Client: The target is copper resistance protein CopC from Hyphomicrobiales: MLRVFSVMVGASLLVSTALAHSSKEGTMPEDGAVLEVAPAEISILFDEAATLTRVALTHSHGDVSDETRLDAPRDATDAATLEAPDLGPGTYTVDWRALSSDGHPVNGSFSYTVTGD

The starting nanobody is: QVQLVETGGGLVQPGGSLKLSCAASGSISSFNRVGWYRQAPGKQRELVATMRRDGSTYSEDSVKGRFTISRDNAKNTVYLQMNSLKPEDTAVYYCNALYLGPSSARYWGQGTQVTVSS

In silico complex, binder last:
Amino acid sequence: MLRVFSVMVGASLLVSTALAHSSKEGTMPEDGAVLEVAPAEISILFDEAATLTRVALTHSHGDVSDETRLDAPRDATDAATLEAPDLGPGTYTVDWRALSSDGHPVNGSFSYTVTGD
Amino acid sequence: QVQLVETGGGLVQPGGSLKLSCAASGSISSFNRVGWYRQAPGKQRELVATMRRDGSTYSEDSVKGRFTISRDNAKNTVYLQMNSLKPEDTAVYYCNALYLGPSSARYWGQGTQVTVSS
Repeated sequence: MLRVFSVMVGASLLVSTALAHSSKEGTMPEDGAVLEVAPAEISILFDEAATLTRVALTHSHGDVSDETRLDAPRDATDAATLEAPDLGPGTYTVDWRALSSDGHPVNGSFSYTVTGD
Repeated sequence: QVQLVETGGGLVQPGGSLKLSCAASGSISSFNRVGWYRQAPGKQRELVATMRRDGSTYSEDSVKGRFTISRDNAKNTVYLQMNSLKPEDTAVYYCNALYLGPSSARYWGQGTQVTVSS
């Protein structure tokens, strides 16, 4: 007679709280903006000095979605401006990560839509 | 097009004070950020203090409590009051303004030298 012991290991969810620090100005384009033409640049404002470590742009149009990594300045700054590609009409979602000057990770996300009219 | 001109730099003893001024050729109340950066020889330019549109401020830890950023919108002037100056504060100080709009722009002054030496 085999007795199988099922050990229910409670999964401890270690929730990493990422603090996203953006001012009321936040980003350019503003989150949720609708534009006729894709902007050549995007900007991210920080509440305190920070250095971008990763910026990913996802372009979605219809059922097609592509991700592009953007080059970001390595300087600690209160606001970062990056070149952004023109990928045509669709929704552009920007996910970013930064390190504040005191060493804490911060992150955020914003999106804008290009109509292409 | 906005021009920024810094004044008030100079040579000062450790523990001394200086007040920097940055005169803008246009309205500073329209900028999303105004502030001060500095660059010491052989180092990257670093943020010192910034003021947001709502008047709230940020200062780097190395200057917090010693440096105070302020502005006078009627005079289109940004100030940096620097107290308890240390040799490590020796740098060229640059005024900076950031406009976020359809064509974002960041404007820099030409800088003013601050030297803290005995």

Consultant: Every structure and binding outcome here is a computer prediction, not a measurement.

Client: Numbering each chain sequentially, what is the net effect of giving the binder leucine in place of Arg33?

Consultant: A net loss in predicted binding. In CDR1, Arg33 lies against target Leu45, hydrogen-bonds to the backbone of Phe46 and Asp78, and forms a salt bridge with Asp78. Leucine can supply none of those polar links, which may be why the variant cannot be placed reliably. The starting design remains the parent, which only an improvement replaces.

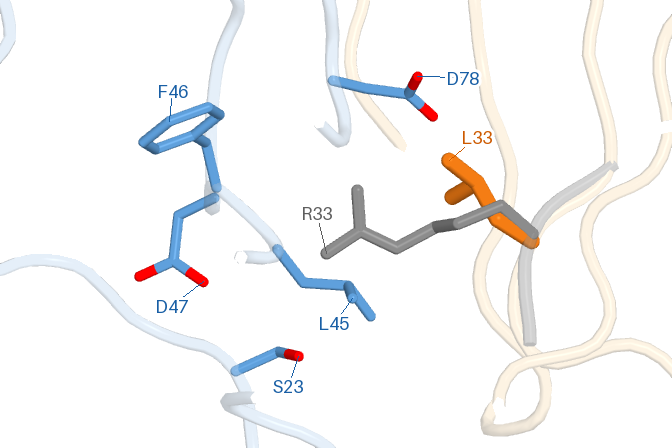
Leucine (orange) in place of Arg33 (gray), overlaid on the parent's pose near target Leu45, Phe46 and Asp78 (blue). Only one of the repeated predictions is pictured each time, with dashes for its possible hydrogen bonds; some don't hold up in repeat predictions, and the text doesn't count them.

Client: Is aspartate in place of Gly101 an upgrade?

Consultant: No, a predicted downgrade. This CDR3 glycine only grazes target Met28, and the variant's pose is uncertain. A charge beside methionine or reduced loop flexibility could be responsible, but the contacts don't settle it.

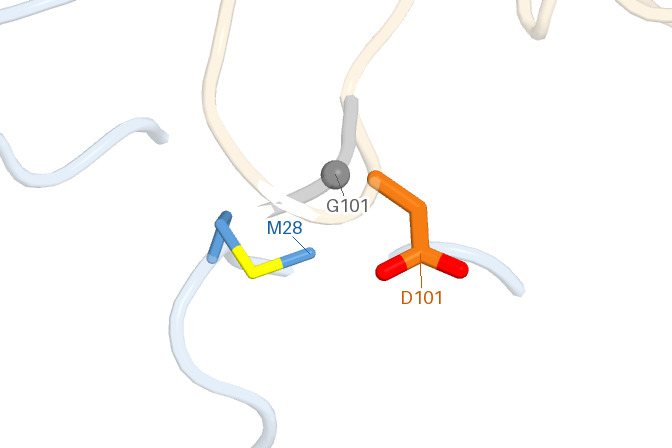
Aspartate in place of Gly101, overlaid on the parent's pose near target Met28.

Client: Is binding better with tyrosine in place of Leu100, or not?

Consultant: Not better; it is predicted to be worse. Leu100 in CDR3 rests on the target's hydrophobic Met28 and Leu45. The variant has no dependable pose, so I can only infer that tyrosine's size or polar hydroxyl suits that patch poorly.

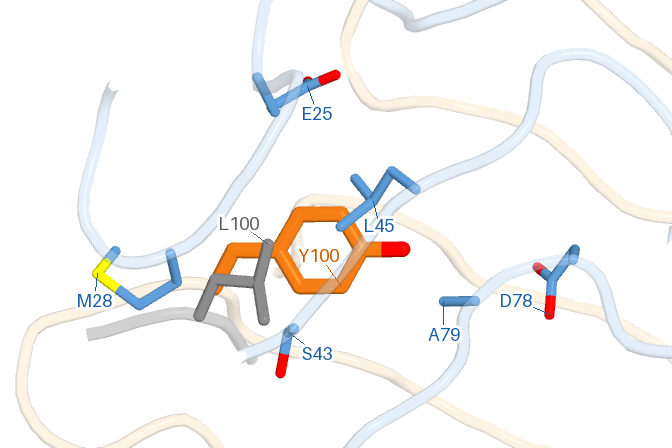
Tyrosine in place of Leu100, overlaid on the parent's pose near target Met28, Ser43 and Leu45.

Client: Would ordering phenylalanine in place of Leu100 give me a better binder?

Consultant: Yes, a better binder is predicted, and it becomes the parent. The ring keeps target Met28 and Leu45 and also reaches Gly26, Thr27, Ser43, Ile44 and Ala79. Binder Pro102 settles against Met28, though Arg33 loses its polar links to target Asp78, and binder Arg106 its hydrogen bond to Ala79. Since a ring fits, tyrosine's problem is probably its hydroxyl.

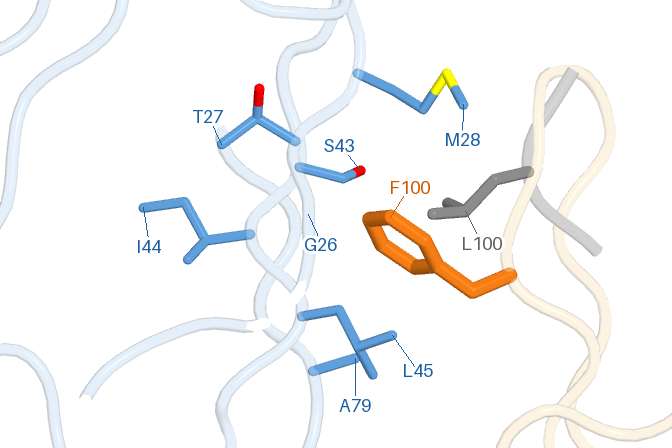
Phenylalanine in place of Leu100, with target Thr27, Met28, Ser43 and Leu45.

Client: How would binding shift with tyrosine in place of Asn32 and lysine in place of Arg52?

Consultant: It is predicted to weaken sharply. Asn32 in CDR1 touches target Leu45, while Arg52 in CDR2 pairs with target Glu25 and Asp47 and bonds to the Asp47 backbone. Lysine keeps the charge but lacks arginine's spread of hydrogen-bond donors, and tyrosine may crowd Leu45. No reliable pose emerges, and either substitution could be responsible.

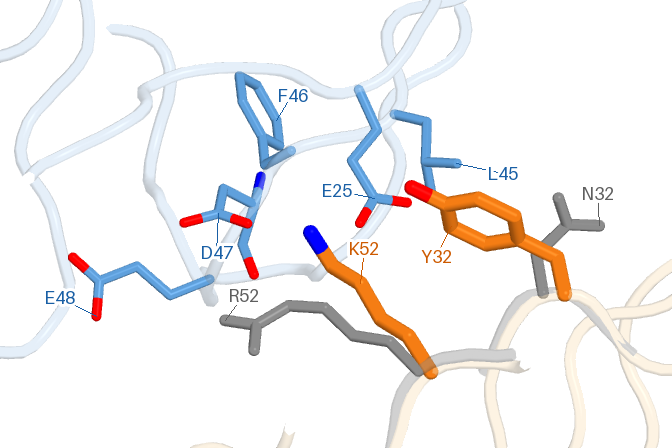
Lysine in place of Arg52 and tyrosine in place of Asn32, overlaid on the parent's pose near target Glu25, Leu45 and Asp47.

Client: What is the net effect of alanine in place of Asn32 and asparagine in place of Arg33?

Consultant: A large net loss in computed binding, with no settled pose. In this parent Arg33 pairs with target Glu25, lies along Leu45 and Asp78, and bonds to the Phe46 backbone. Short, neutral asparagine probably cannot span that site, though alanine may also cost contact with Leu45.

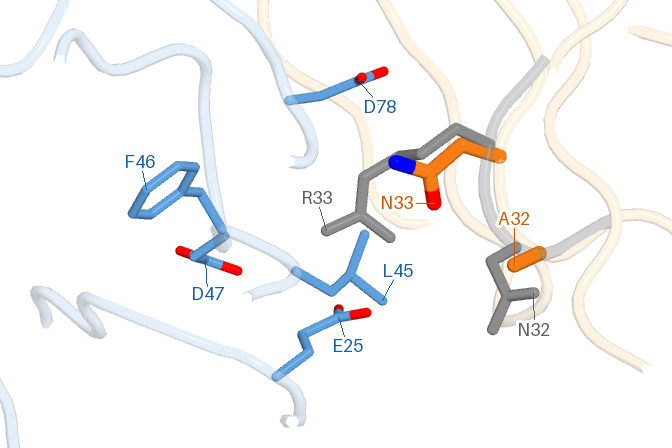
Asparagine in place of Arg33 and alanine in place of Asn32, overlaid on the parent's pose near target Glu25, Leu45 and Asp78.

Client: Is it an upgrade to put lysine in place of Arg33, serine in place of Thr50, tryptophan in place of Leu98 and threonine in place of Arg106?

Consultant: No, a steep predicted downgrade, and the placement is unreliable. Threonine cannot keep the salt bridge from Arg106 in CDR3 to target Asp78, and lysine may not reproduce Arg33's bonds. Binder Thr50 in CDR2 and Leu98 in CDR3 only skim the target around Asp78. This round cannot separate their effects.

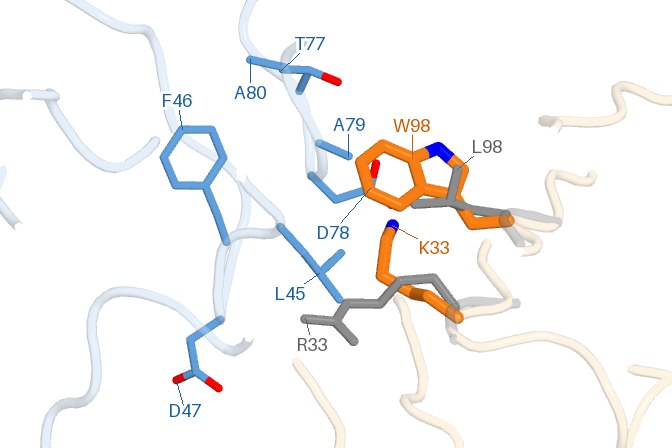
Lysine in place of Arg33 and tryptophan in place of Leu98, overlaid on the parent's pose near target Leu45, Asp78 and Ala79.

Client: Is binding better with serine in place of Asn32, proline in place of Thr50, and phenylalanine in place of both Tyr58 and Leu98, or not?

Consultant: Better, yes, as modelled, making this the parent. Phe98 sits against target Leu45 and Ala79, which leucine only brushes. Phe58 in CDR2 loses a hydrogen bond to target Ser101 but covers Ala49 as well as Glu48. Ser32 and Pro50 keep much the same contacts as their predecessors.

Elsewhere, binder Ser104 and Arg106 gain hydrogen bonds to target Ser43 and the Ala79 backbone, and framework Leu47 meets target Thr77, while binder Phe100 leaves Ile44 and Pro102 leaves Met28. Fuller hydrophobic contact at 98 is a plausible cause, but it isn't isolated.

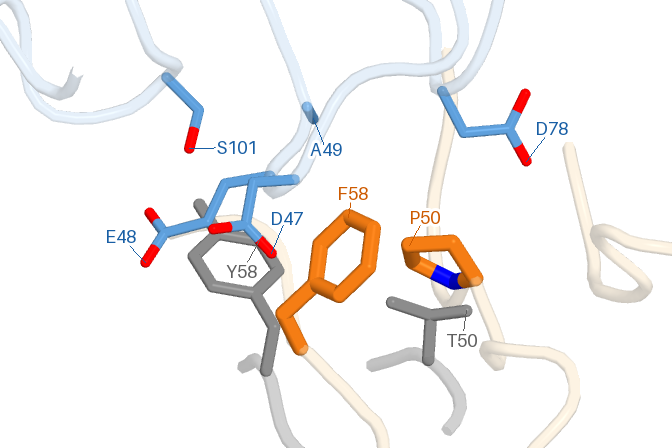
Phenylalanine in place of Tyr58 and proline in place of Thr50, with target Glu48, Ala49, Asp78 and Ser101.

Client: Would ordering valine in place of Phe98 and arginine in place of Ser104 give me a better binder?

Consultant: No, a much worse one is expected, with no trustworthy pose. Valine probably falls short of target Leu45 and Ala79, and arginine may be too long where the CDR3 serine bonds to target Ser43.

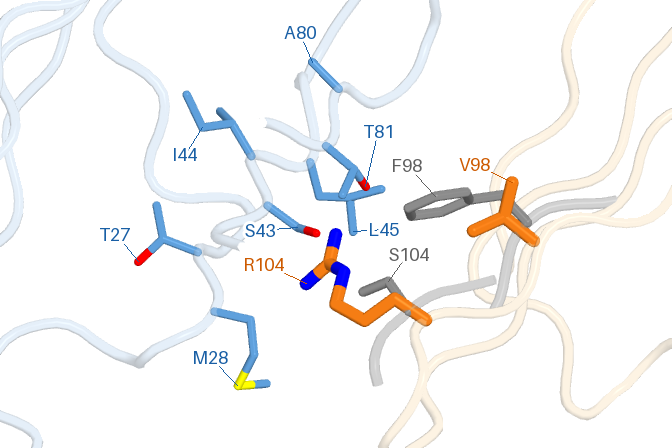
Arginine in place of Ser104 and valine in place of Phe98, overlaid on the parent's pose near target Ser43 and Leu45.

Client: How would binding shift with threonine in place of Ser32, histidine in place of both Arg33 and Phe58, and isoleucine in place of Phe98?

Consultant: It would likely weaken greatly, by the prediction. The pose is unresolved, but short, mostly neutral histidine is unlikely to keep Arg33's salt bridge to target Glu25. The other substitutions may disturb contact with target Leu45, Glu48, Ala49 and Ala79.

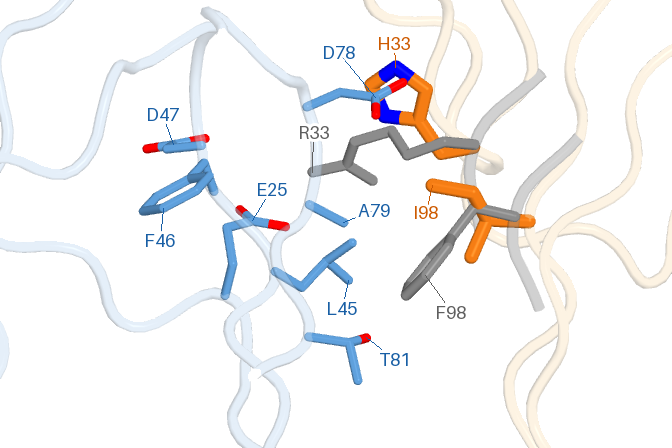
Histidine in place of Arg33 and isoleucine in place of Phe98, overlaid on the parent's pose near target Glu25, Leu45 and Ala79.

Client: What is the net effect of threonine in place of Ser32, glutamine in place of Pro50, glycine in place of Phe98 and isoleucine in place of Phe100?

Consultant: A large predicted loss, without a clear binding position. Both CDR3 rings over target Leu45 disappear, which may leave it poorly covered. Glutamine might also crowd target Asp78, so the cause stays open.

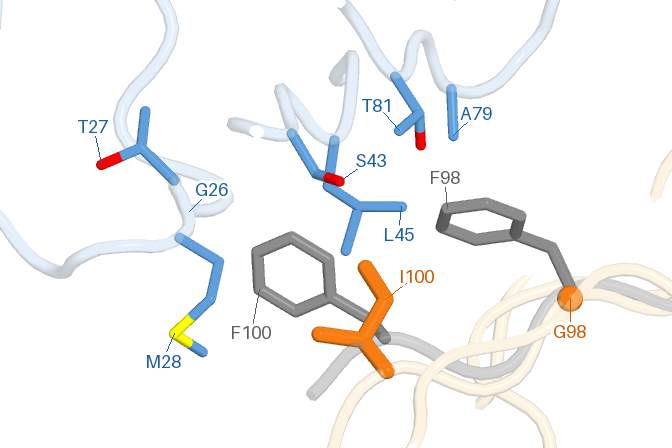
Isoleucine in place of Phe100 and glycine in place of Phe98, overlaid on the parent's pose near target Met28, Leu45 and Ala79.

Client: Is it an upgrade to have asparagine in place of Ser32, tyrosine in place of Phe58, glutamine in place of Tyr99 and glycine in place of Pro102?

Consultant: Yes, a predicted upgrade, and the new parent. Tyr58 keeps target Glu48 and Ala49 and adds a hydrogen bond to the Ala49 backbone. Framework Glu60 bonds to target Ser101, binder Leu47 leaves Thr77, and Asn32 takes over serine's contact with target Leu45. Gln99 and Gly102 in CDR3 make no lasting contact, so any contribution may come through loop shape.

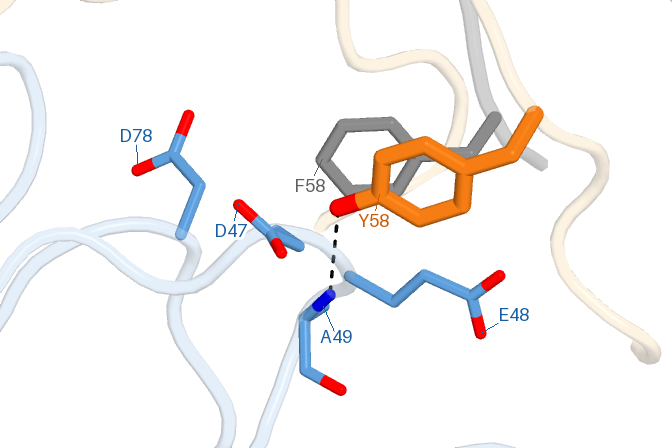
Tyrosine in place of Phe58, with target Glu48 and Ala49.

Client: Is binding better with threonine in place of Pro50, tryptophan in place of Gln99, leucine in place of Phe100 and serine in place of Gly101, or not?

Consultant: It is computed to be far worse. Thr50 gains a hydrogen bond to target Asp78 and binder Leu47 meets Ala49, but Tyr58 loses its bond to that alanine, and Leu100 keeps only target Met28 and Leu45. Trp99 makes no persistent contact and Ser101 merely grazes Met28. These mixed changes don't clearly explain so large a drop.

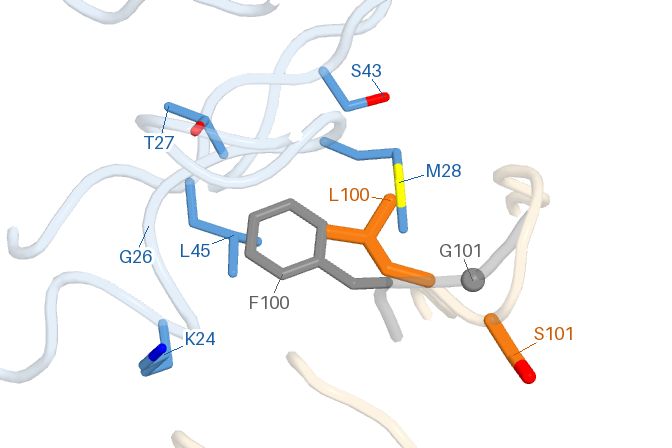
Leucine in place of Phe100 and serine in place of Gly101, with target Thr27, Met28 and Leu45.

Client: Would ordering just histidine in place of Arg33 give me a better binder?

Consultant: No, a far worse one is predicted. Histidine still touches target Leu45 and Asp78, even hydrogen-bonding to Asp78, but the Glu25 salt bridge and Phe46 backbone bond vanish. As a lone substitution, it strongly suggests that arginine's charge and reach matter.

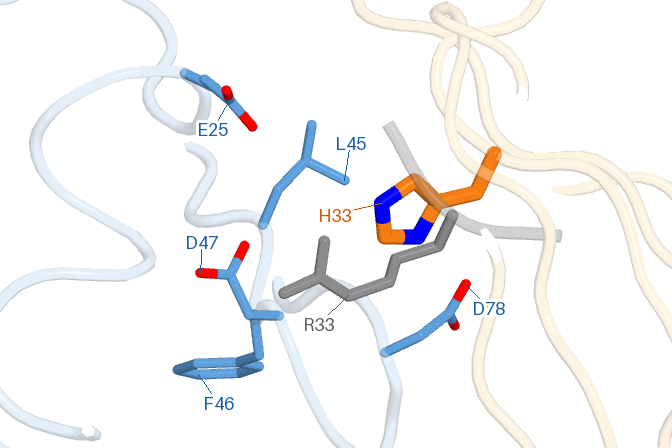
Histidine in place of Arg33, with target Glu25, Leu45, Phe46 and Asp78.

Client: How would binding shift with glutamate in place of Tyr58 and leucine in place of Ser104?

Consultant: It is expected to weaken greatly, and the pose becomes uncertain. Glutamate would put a negative charge beside target Glu48. Ser104 bonds to target Ser43 and, through its own backbone, to Glu41, and leucine lacks its hydroxyl. Either could hurt.

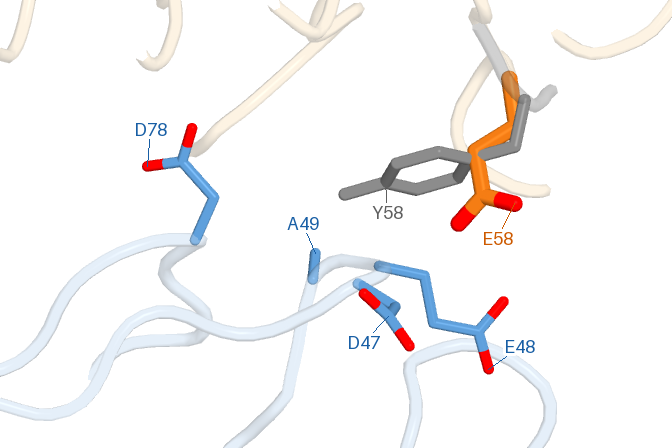
Glutamate in place of Tyr58, with target Asp47, Glu48 and Ala49.

Client: What is the net effect of tyrosine in place of Asn32, leucine in place of Phe100, phenylalanine in place of Gly101 and asparagine in place of Ser104?

Consultant: A heavy net loss in modelled binding. New rings might crowd target Leu45 and Met28, and asparagine might disrupt the bond to Ser43, but without a credible pose these are guesses.

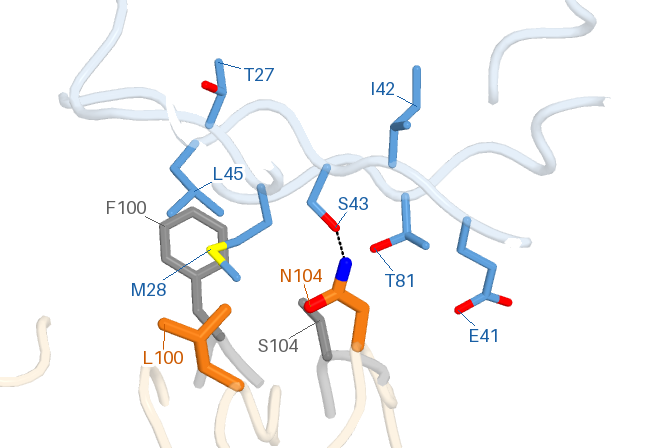
Leucine in place of Phe100 and asparagine in place of Ser104, with target Met28, Glu41, Ser43 and Leu45.

Client: Is arginine in place of Tyr58, with proline in place of Ser103, an upgrade?

Consultant: No, a major predicted downgrade. Arg58 forms salt bridges with target Glu48 and Asp102 but gives up Ala49. In CDR3, proline removes Ser103's hydrogen bond to target Glu41, and neighboring Ser104 loses its bond to target Ser43. Binder Leu47 also leaves Asp78. The new charge pairs apparently cannot offset those losses.

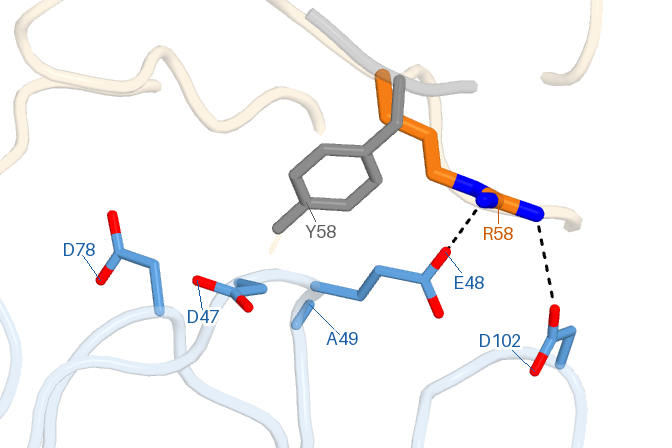
Arginine in place of Tyr58, with target Glu48, Ala49 and Asp102.

Client: Is binding better with threonine in place of Pro50 and leucine in place of Phe100, or not?

Consultant: Better, yes, in the prediction, so both are kept. Thr50 rests against target Asp78 and gives it a hydrogen bond that proline cannot, while binder Leu47 gains Ala49. That may outweigh Leu100 touching only target Leu45, Tyr58 losing its bond to the Ala49 backbone, and binder Asp61 approaching the like-charged target Asp102.

The same pair fares far worse alongside Trp99 and Ser101, which implicates one or both of those in that earlier round.

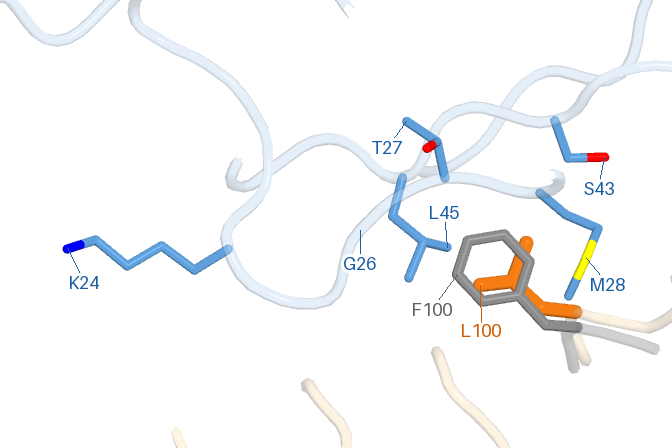
Leucine in place of Phe100, with target Met28, Ser43 and Leu45.

Client: Which design is best overall?

Consultant: That one, which is predicted to bind far better than the start: QVQLVETGGGLVQPGGSLKLSCAASGSISSFNRVGWYRQAPGKQRELVATMRRDGSTYSEDSVKGRFTISRDNAKNTVYLQMNSLKPEDTAVYYCNAFQLGGSSARYWGQGTQVTVSS

After the reversions, it differs from the start only by phenylalanine in place of Leu98, glutamine in place of Tyr99 and glycine in place of Pro102.

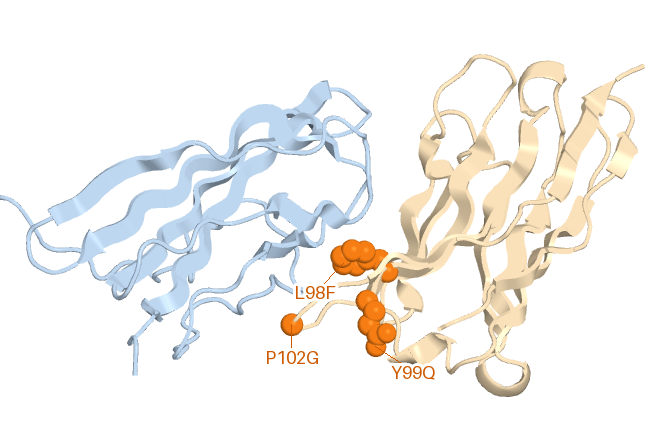
The whole final complex, with the target pale blue, the binder pale orange and side chains that differ from the start as orange spheres.

Client: What does this target want from a binder?

Consultant: The predictions favor arginines and hydrogen-bond donors facing its acidic loops. Binder Arg33 is the clearest case, reaching target Glu25 and the Phe46 backbone, and every variant lacking it fares worse. Binder Arg52 holds target Asp47, while Tyr37, Thr50 and Arg106 converge on target Asp78.

They also favor hydrophobic cover for target Leu45, from phenylalanine at binder position 98 and leucine or phenylalanine at 100, depending on the surrounding sequence. Tyrosine or phenylalanine at 58 suits target Glu48 and Ala49, and a small polar serine at 104 suits target Glu41 and Ser43.

They disfavor tyrosine at 100 and aspartate at 101. Less certainly, because the evidence comes from combined substitutions, they argue against other replacements for Gly101, smaller side chains in place of Phe98, a charge at 58 and anything bulkier than serine at 104.